Designing a nanobody against an Acidimicrobiales peptidase A2 domain protein

An arginine on a loop stands out at this binding site, a positive charge among prolines, greasy side chains and acidic residues. It belongs to a peptidase A2 domain-containing protein from Acidimicrobiales, of which the sequence here may be one domain. Every structure and outcome below comes from computation, and none from a laboratory measurement.

Target sequence: MPPTWEYPHEDLGEPVHVDGSPVLRPVVPLIVTAGMPAVLGVIDSGSPISVANADLFALLGIDIDLDQPAYGIPLSVGGGFERTPVFLVDLELRPPAGIDQANARWSLHLGARRRWRLPFAVLLGQRGWFDSFPTRIDATSSTVELPGSAAARK

Starting nanobody: EVQLQESGGGLVQAGGSLRLSCAASGRLKQSPFDGWFRQAPGKEREFVAEIQDDESGNYYADSVKGRFTISRDNAKNTVYLQMNSLKPEDTAVYYCAAQRATQTNMPYWGQGTQVTVSS

Structure prediction before any mutation:
Amino acid sequence: MPPTWEYPHEDLGEPVHVDGSPVLRPVVPLIVTAGMPAVLGVIDSGSPISVANADLFALLGIDIDLDQPAYGIPLSVGGGFERTPVFLVDLELRPPAGIDQANARWSLHLGARRRWRLPFAVLLGQRGWFDSFPTRIDATSSTVELPGSAAARK
Amino acid sequence: EVQLQESGGGLVQAGGSLRLSCAASGRLKQSPFDGWFRQAPGKEREFVAEIQDDESGNYYADSVKGRFTISRDNAKNTVYLQMNSLKPEDTAVYYCAAQRATQTNMPYWGQGTQVTVSS
């Protein structure tokens, strides 16, 4: 039976509480293309969809201006909606250190957001992450977990 | 903006050792990933080793496991690659890469350092 894949939460350097204490984020390492370092994906159960820094899409071989998206969605930006092109892409999840399993490769719909200013590359929401990976998030131990069997089935 | 500078490359005989260094400068907050990649002539760049910020573990390509060791000196903002038992197949330009999470989350690359292993 494959071991549980467990990842620590990370301090992303975000401005947080007035007392200066850090708020750790549940993150996973994502391989976008071979030969490049992993990027951070933040696990966000409050997001209905998954989105990413638009600059990432060139590394996936996608020209977000010229290639036909799967669809477009309006996303709330400040007080209005901005249309976001959504592409069907493949990503790879790298196992935790010490786990002798292959990366988990899976397909998801990923929205391309321009003018990305977040300290992570991908926001992983209900569609794209939670519909693919059973996930346990525990802020008291600062961990995110998924079954190694779910990663192996990918 | 982050800048990476590799050093420590050179010519070495098979079976020998080298230690590569990658010093980071510029606007550094934190990086969950620091790593080494290499590219031999006519081949694609390939992963060599990676270390995480919290020392939760290191990753190594199968071809270098047991021979190469990645480490970090946070006080110097420097990542090291200790390369032992070098083989001619290790000949490549070695690049360090880092993700420094500030205003951008795309990886930063050094200029590379040449490692040549003679038989």

Residues are numbered sequentially along each chain, without an antibody numbering scheme. The arginine is target Arg94. Substitutions are always in the binder, and each round is compared with the parent sequence, the best design so far.

1. Gln52 in CDR2 only grazes target Arg94. Does predicted binding rise after Gln52Phe? No, it stays about flat, and the parent sequence is kept. The new ring lies against target Glu10, while binder Asp53 replaces Asp54 as the like charge near that glutamate. A phenyl ring offers a carboxylate neither a countercharge nor a conventional hydrogen bond, which may be why the contact adds little.

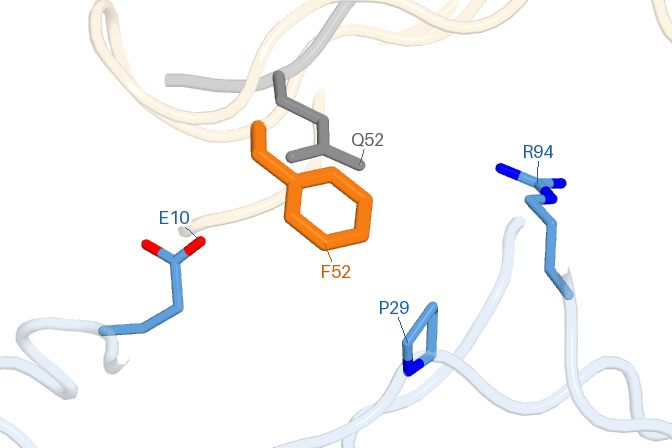
Gln52Phe near target Glu10, Pro29 and Arg94, with the old side chain in gray, the new one in orange and target residues in blue. The close-ups each come from a single predicted structure, whose polar contacts are dashed; the discussion ignores those that don't recur across predictions.

2. Thr102 in CDR3 has no steady contact with the target. Would Thr102Gly be worth keeping? Yes, predicted binding improves, and it is carried forward. The glycine backbone hydrogen-bonds to target Asn53, and binder Glu50 and Gln99 now rest against target Pro37, although binder Asp53 comes close to the like charge of target Glu10. Glycine permits backbone angles that threonine resists, so it probably lets the loop settle more comfortably.

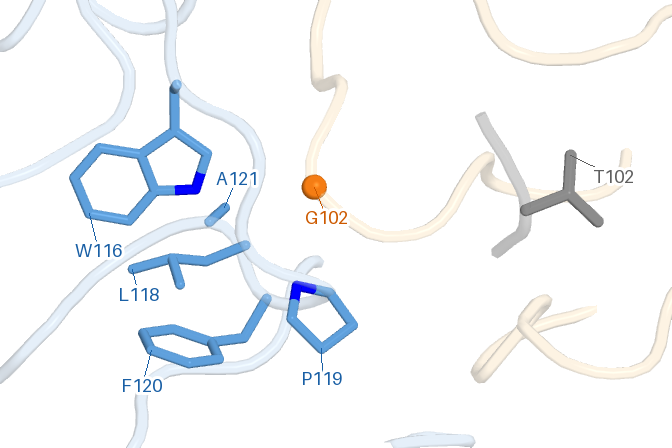
Thr102Gly near target Trp116, Leu118, Pro119, Phe120 and Ala121, with the old binder laid onto the new pose.

3. Ala101 in CDR3 sits against target Pro119. Compared with the parent sequence, does the Ala101Arg version bind better in the model? Yes, modelled binding improves, and the arginine joins the parent sequence. It only brushes target Leu12 and Pro119, and binder Asn105 loses touch with target Asp55, so the contacts do not explain the gain. A positive charge may suit the nearby acidic stretch of target Glu10, Asp11 and Glu14.

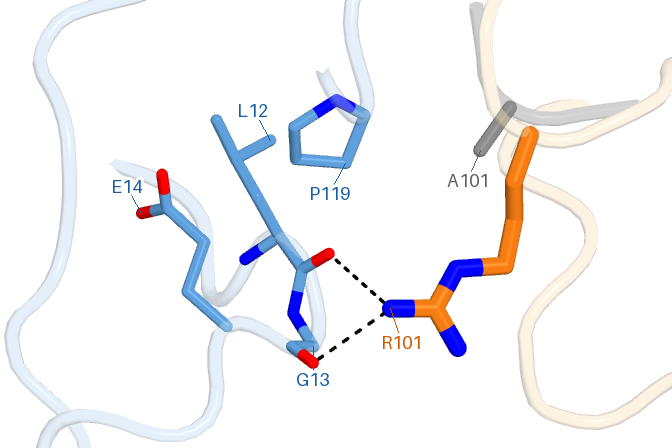
Ala101Arg beside target Leu12, Gly13, Glu14 and Pro119.

4. Phe33 in CDR1 covers target Pro29, Ala38, Val39 and Leu40. Is the Phe33Gln variant expected to bind better or worse than the parent sequence? Worse; predicted binding drops, and phenylalanine stays. Glutamine hydrogen-bonds to the backbone of target Ala38, but the pose shifts. Binder Pro32 leaves target Leu40, and the hydrogen bonds from binder Glu50 to target Ala38 and binder Gln52 to target Glu10 disappear. In this setting, one polar bond seems a poor exchange for broad hydrophobic cover.

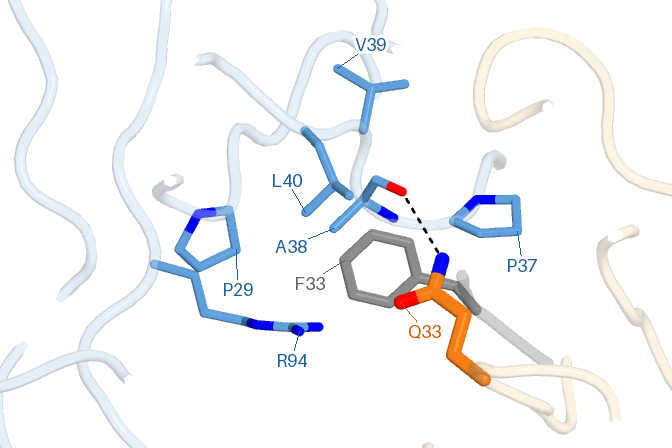
Phe33Gln among target Pro29, Pro37, Ala38, Val39, Leu40 and Arg94.

5. Phe33Leu puts an aliphatic side chain in place of the same ring over target Pro29 and Ala38 to Leu40. Does computed binding rise? No, it falls sharply, and the parent sequence stands. Leucine scarcely reaches target Ala38, and the hydrogen bonds of binder Glu50 and Gln52 are again lost, though binder Tyr59 gains target Pro96. Being hydrophobic appears insufficient here: the ring's reach and flat shape probably matter.

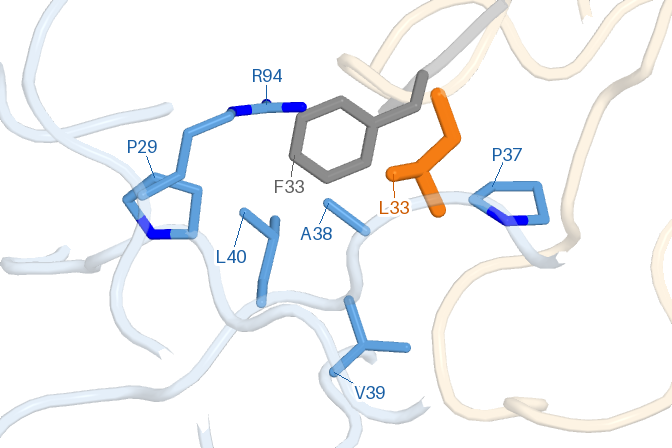
Phe33Leu with target Pro29, Pro37, Ala38, Val39, Leu40 and Arg94.

6. Binder Phe33 covers its hydrophobic patch, Ser56 touches target Pro8 and hydrogen-bonds to Glu10, Gly102 bonds to target Asn53, and Asn105 touches target Leu59. Would Phe33Asn, Ser56Ala, Gly102Asp and Asn105Leu be worth adopting together? No, predicted binding declines, and none is kept. Leu105 nestles against target Asp55, Leu56 and Leu59, but binder Asn33 and Ala56 make only glancing contacts and Asp102 makes no steady one. The losses plausibly outweigh the added packing, though no single substitution can be blamed.

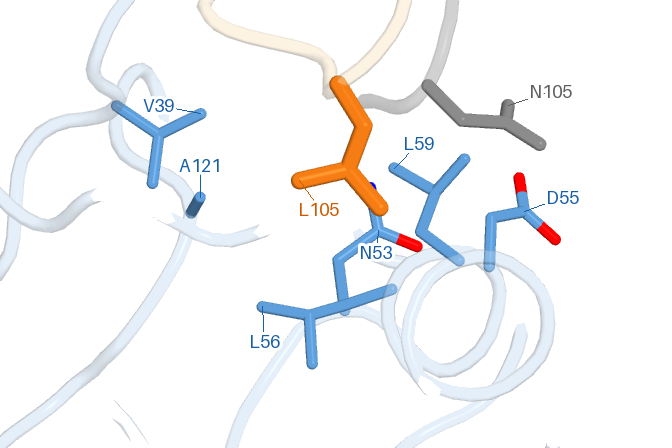
Asn105Leu near target Val39, Asn53, Asp55, Leu56, Leu59 and Ala121, with the old binder laid onto the new pose.

7. Tyr59 in CDR2 rests on target Arg94 and Ala97. Does the Tyr59Trp version improve on the parent sequence? Yes, predicted binding improves, and tryptophan is carried forward. It keeps both contacts and adds a hydrogen bond to the backbone of target Pro95, while binder Gln99 lets go of target Pro37. The indole likely suits this loop by offering a broad face to the arginine and an NH to a backbone carbonyl.

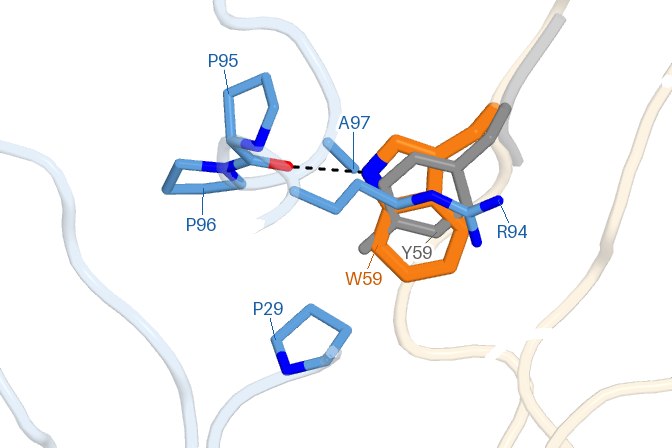
Tyr59Trp beside target Pro29, Arg94, Pro95, Pro96 and Ala97.

8. With Trp59 in place, binder Phe33 still covers target Pro29, Ala38, Val39 and Leu40. Is Phe33Gln now expected to bind better or worse? Much worse; predicted binding drops steeply, and the substitution is discarded. Glutamine again bonds to the target Ala38 backbone as the pose shifts. CDR3 picks up target Leu12, Gly13 and Trp116 but gives up Pro119 and the bond to Asn53, and binder Pro32 leaves target Leu40. The ring seems to help hold this particular arrangement together.

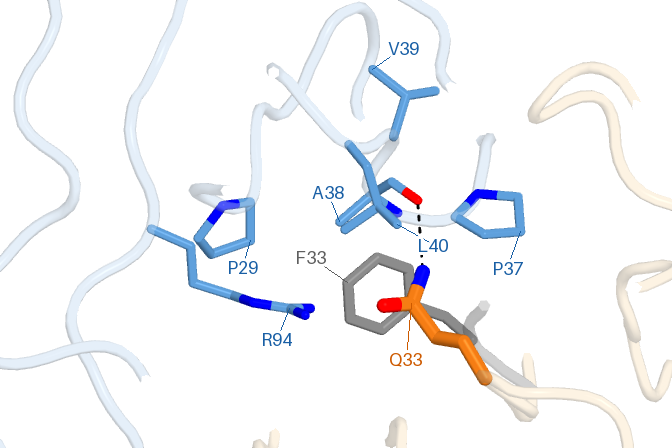
Phe33Gln near target Pro29, Pro37, Ala38, Val39, Leu40 and Arg94.

9. Asn105 in CDR3 touches target Asp55 and Leu59 on a helix. Does modelled binding rise after Asn105Leu alone? No, it falls, and asparagine remains. Leucine meets target Asn53, Asp55 and Leu56, and binder Ala97 and Trp109 gain target Pro37 and Met36, respectively. However, binder Gly102 loses its bond to target Asn53, Arg101 leaves target Pro119, and Phe33 leaves target Val39. In this parent sequence, leucine may find room at its neighbors' expense.

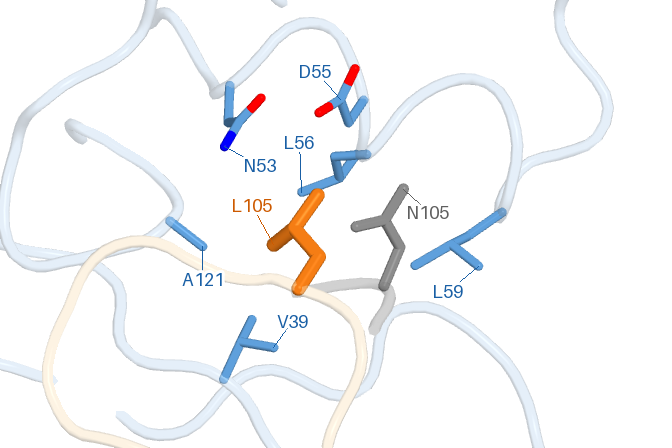
Asn105Leu among target Val39, Asn53, Asp55, Leu56, Leu59 and Ala121, with the old binder laid onto the new pose.

10. Glu50 in CDR2 forms a salt bridge with target Arg94, hydrogen-bonds to the Ala38 backbone and touches Pro37. Would Glu50Tyr be worth keeping? No, predicted binding declines severely, so glutamate stays. The model cannot place the variant with confidence, leaving no new contacts to read. Tyrosine removes the arginine's countercharge and adds bulk, and either could be responsible.

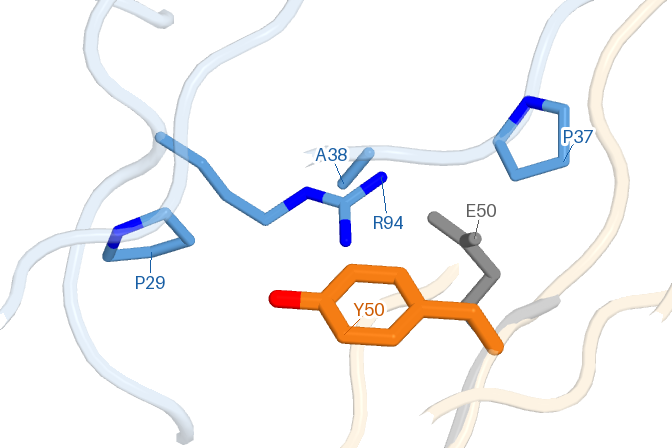
Glu50Tyr near target Pro29, Pro37, Ala38 and Arg94, with the variant laid onto the earlier design's pose.

11. Binder Asp54 lies near the like charge of target Glu10, and Trp59 holds the target's Arg94 loop. Binder Arg101 now bonds to the target Asp11 backbone and touches Leu12 and Pro119, while Asn105 meets the helix. Does a version with Asp54Tyr, Trp59Ser, Arg101Phe and Asn105Gln improve on the parent sequence? No, computed binding is far weaker, and all four are dropped. No reliable pose emerges. Losing both tryptophan and arginine is a plausible cause, but the effects cannot be separated.

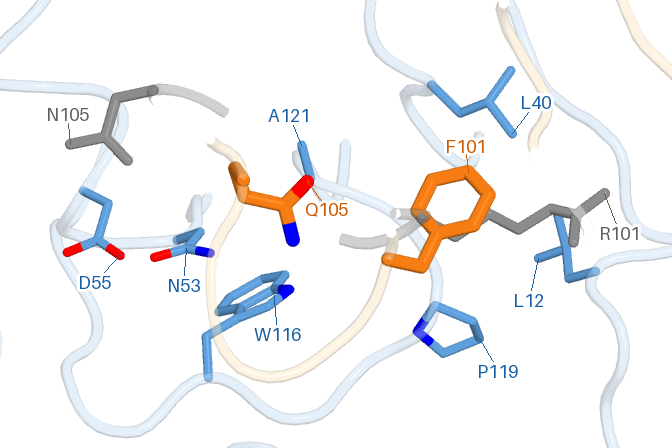
Asn105Gln and Arg101Phe near target Leu12, Leu40, Asn53, Asp55, Trp116, Pro119 and Ala121, with the variant laid onto the earlier design's pose.

12. Binder Arg101 reaches the backbone of target Asp11 as well as Leu12 and Pro119. Is the Arg101Ile variant expected to bind better or worse? Worse; predicted binding drops, and arginine is retained. Isoleucine keeps only Pro119. Despite some new packing on target Pro37 and Ala121, binder Gly102 and Thr104 lose their hydrogen bonds to target Asn53 and Leu56. Like the original alanine, isoleucine probably lacks the length and charge to engage the acidic loop.

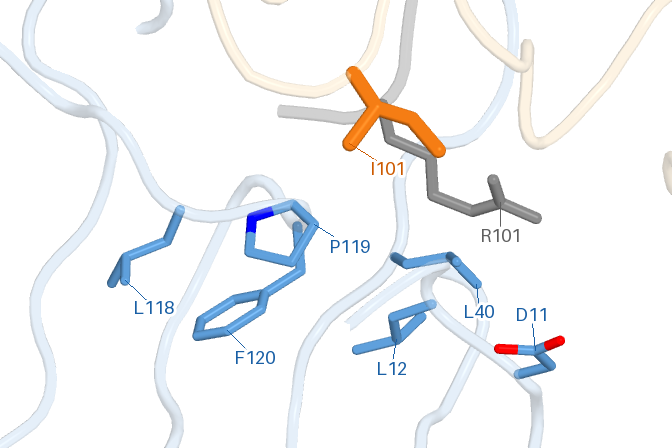
Arg101Ile beside target Asp11, Leu12, Leu40, Leu118, Pro119 and Phe120.

13. Asn105Tyr places a ring where the binder's asparagine meets target Asp55 and Leu59. Does predicted binding rise? No, it falls, and the parent sequence is unchanged. Tyrosine leans on target Asn53 and Asp55, and the contacts lost in round 9 go again: target Val39, Pro119 and the hydrogen bond to Asn53. The repetition suggests that, in this background, a bulkier residue crowds Asn53 and unsettles CDR3.

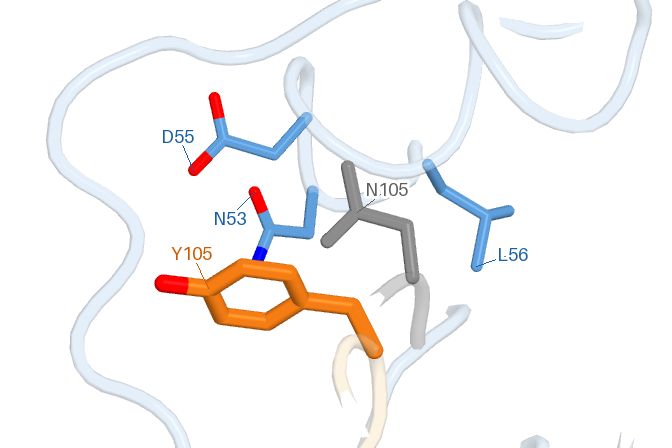
Asn105Tyr near target Asn53, Asp55 and Leu56, with the old binder laid onto the new pose.

14. Binder Pro32 touches target Leu40, and Trp59 bonds to target Pro95. Binder Gln103 skims target Val39, Asn53 and Ala121, and Thr104 both touches and hydrogen-bonds to target Leu56. Would Pro32Tyr, Trp59Tyr, Gln103Phe and Thr104Ala be worth adopting together? No, predicted binding declines steeply, and the set is rejected. Tyr32 finds no steady partner, Phe103 merely grazes target Leu118 and Pro119, and Ala104 moves to target Ala121. Tyr59 stays on the loop, bonding to target Ala97, but binder Glu50 and Gln52 lose their hydrogen bonds. Undoing round 7 may contribute, though the damage looks widespread.

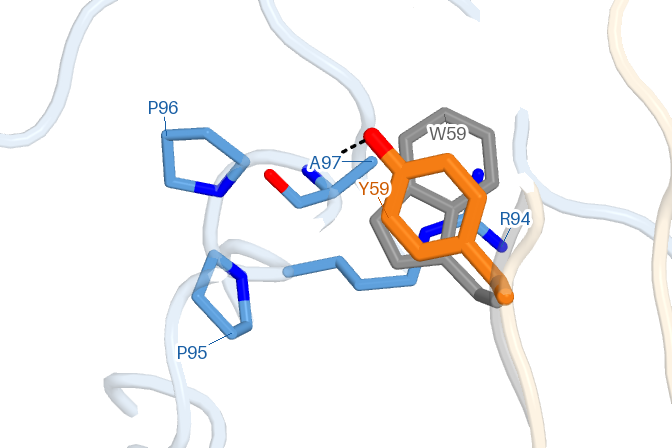
Trp59Tyr beside target Arg94, Pro95, Pro96 and Ala97.

15. Binder Phe33 covers its patch, Gln52 hydrogen-bonds to target Glu10, Asn58 skims target Ala97, and Asn105 touches target Asp55 and Leu59. Does a version with Phe33Gln, Gln52Lys, Asn58Thr and Asn105Leu improve on the parent sequence? Yes, modelled binding improves, and all four are carried forward. Lys52 forms a salt bridge with target Glu10, binder Asp54 no longer sits near that charge, and Leu105 packs against target Asp55, Leu56 and Leu59. Gln33 and Thr58 hardly touch the target. The binder's framework joins in, with Arg45 on target Gly35 and Phe47 bonded backbone to backbone with target Ala34. Two of these substitutions did harm alone, so a somewhat different seating may accommodate them, but none can take individual credit.

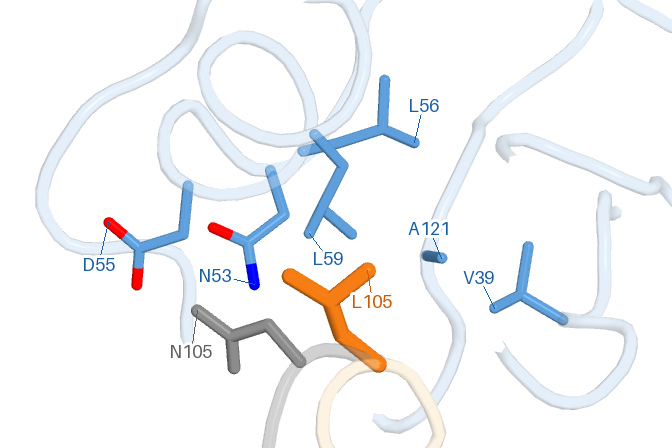
Asn105Leu with target Val39, Asn53, Asp55, Leu56, Leu59 and Ala121, the old binder laid onto the new pose.

16. Gln99 in CDR3 lightly brushes target Pro37 and Ala38. Is the Gln99Asp variant expected to bind better or worse? Worse; predicted binding drops, and glutamine stays. Aspartate makes no steady contact, binder Glu50 loses its bond to target Ala38, and binder Arg101 and Thr104 lose packing on target Asp11 and Phe120. An added negative charge may disturb these neighbors, even from a position with little contact of its own.

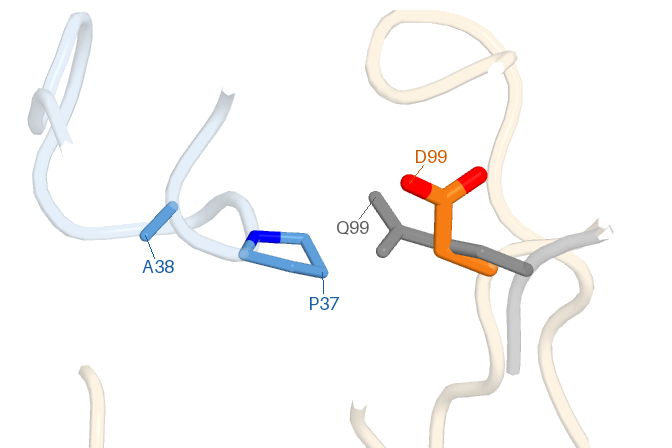
Gln99Asp near target Pro37 and Ala38.

The best design comes from round 15 and carries Phe33Gln, Gln52Lys, Asn58Thr, Tyr59Trp, Ala101Arg, Thr102Gly and Asn105Leu. It is predicted to bind far better than the starting nanobody, with a confidently modelled interface.

Final sequence: EVQLQESGGGLVQAGGSLRLSCAASGRLKQSPQDGWFRQAPGKEREFVAEIKDDESGTWYADSVKGRFTISRDNAKNTVYLQMNSLKPEDTAVYYCAAQRRGQTLMPYWGQGTQVTVSS

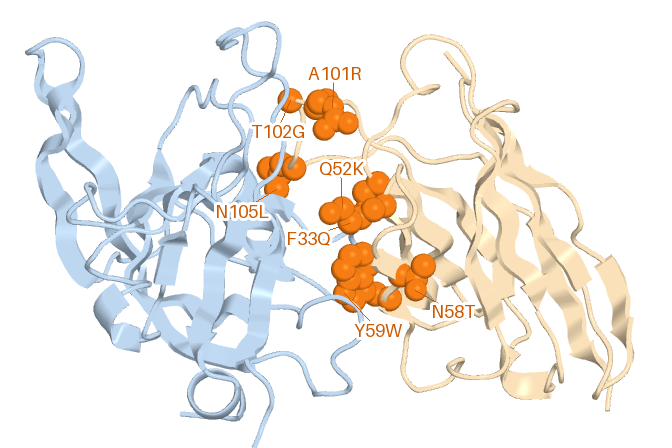
The final complex, with the target in pale blue, the binder in pale orange and side chains that differ from the start as orange spheres.

The predictions favor a binder that meets target Arg94 with a glutamate at position 50 and a tryptophan at 59. They favor positive charge toward the target's acidic residues: Arg101 forms a salt bridge with target Asp11 in the final model, as does Lys52 with target Glu10, although the lysine was never tested alone. Binder Lys65 likewise pairs with target Asp100. Binder Phe37, Met106, Pro107 and Trp109 supply hydrophobic cover for target Gly35 to Pro37, Thr104 rests on target Pro119 and Phe120, and glycine is favored at 102.

The predictions argue against tyrosine at 50, a short hydrophobic residue at 101 and aspartate at 99. Positions 33 and 105 depend on context: phenylalanine and asparagine beat every lone replacement tried, and glutamine and leucine are favored there only as a pair accompanied by Lys52 and Thr58.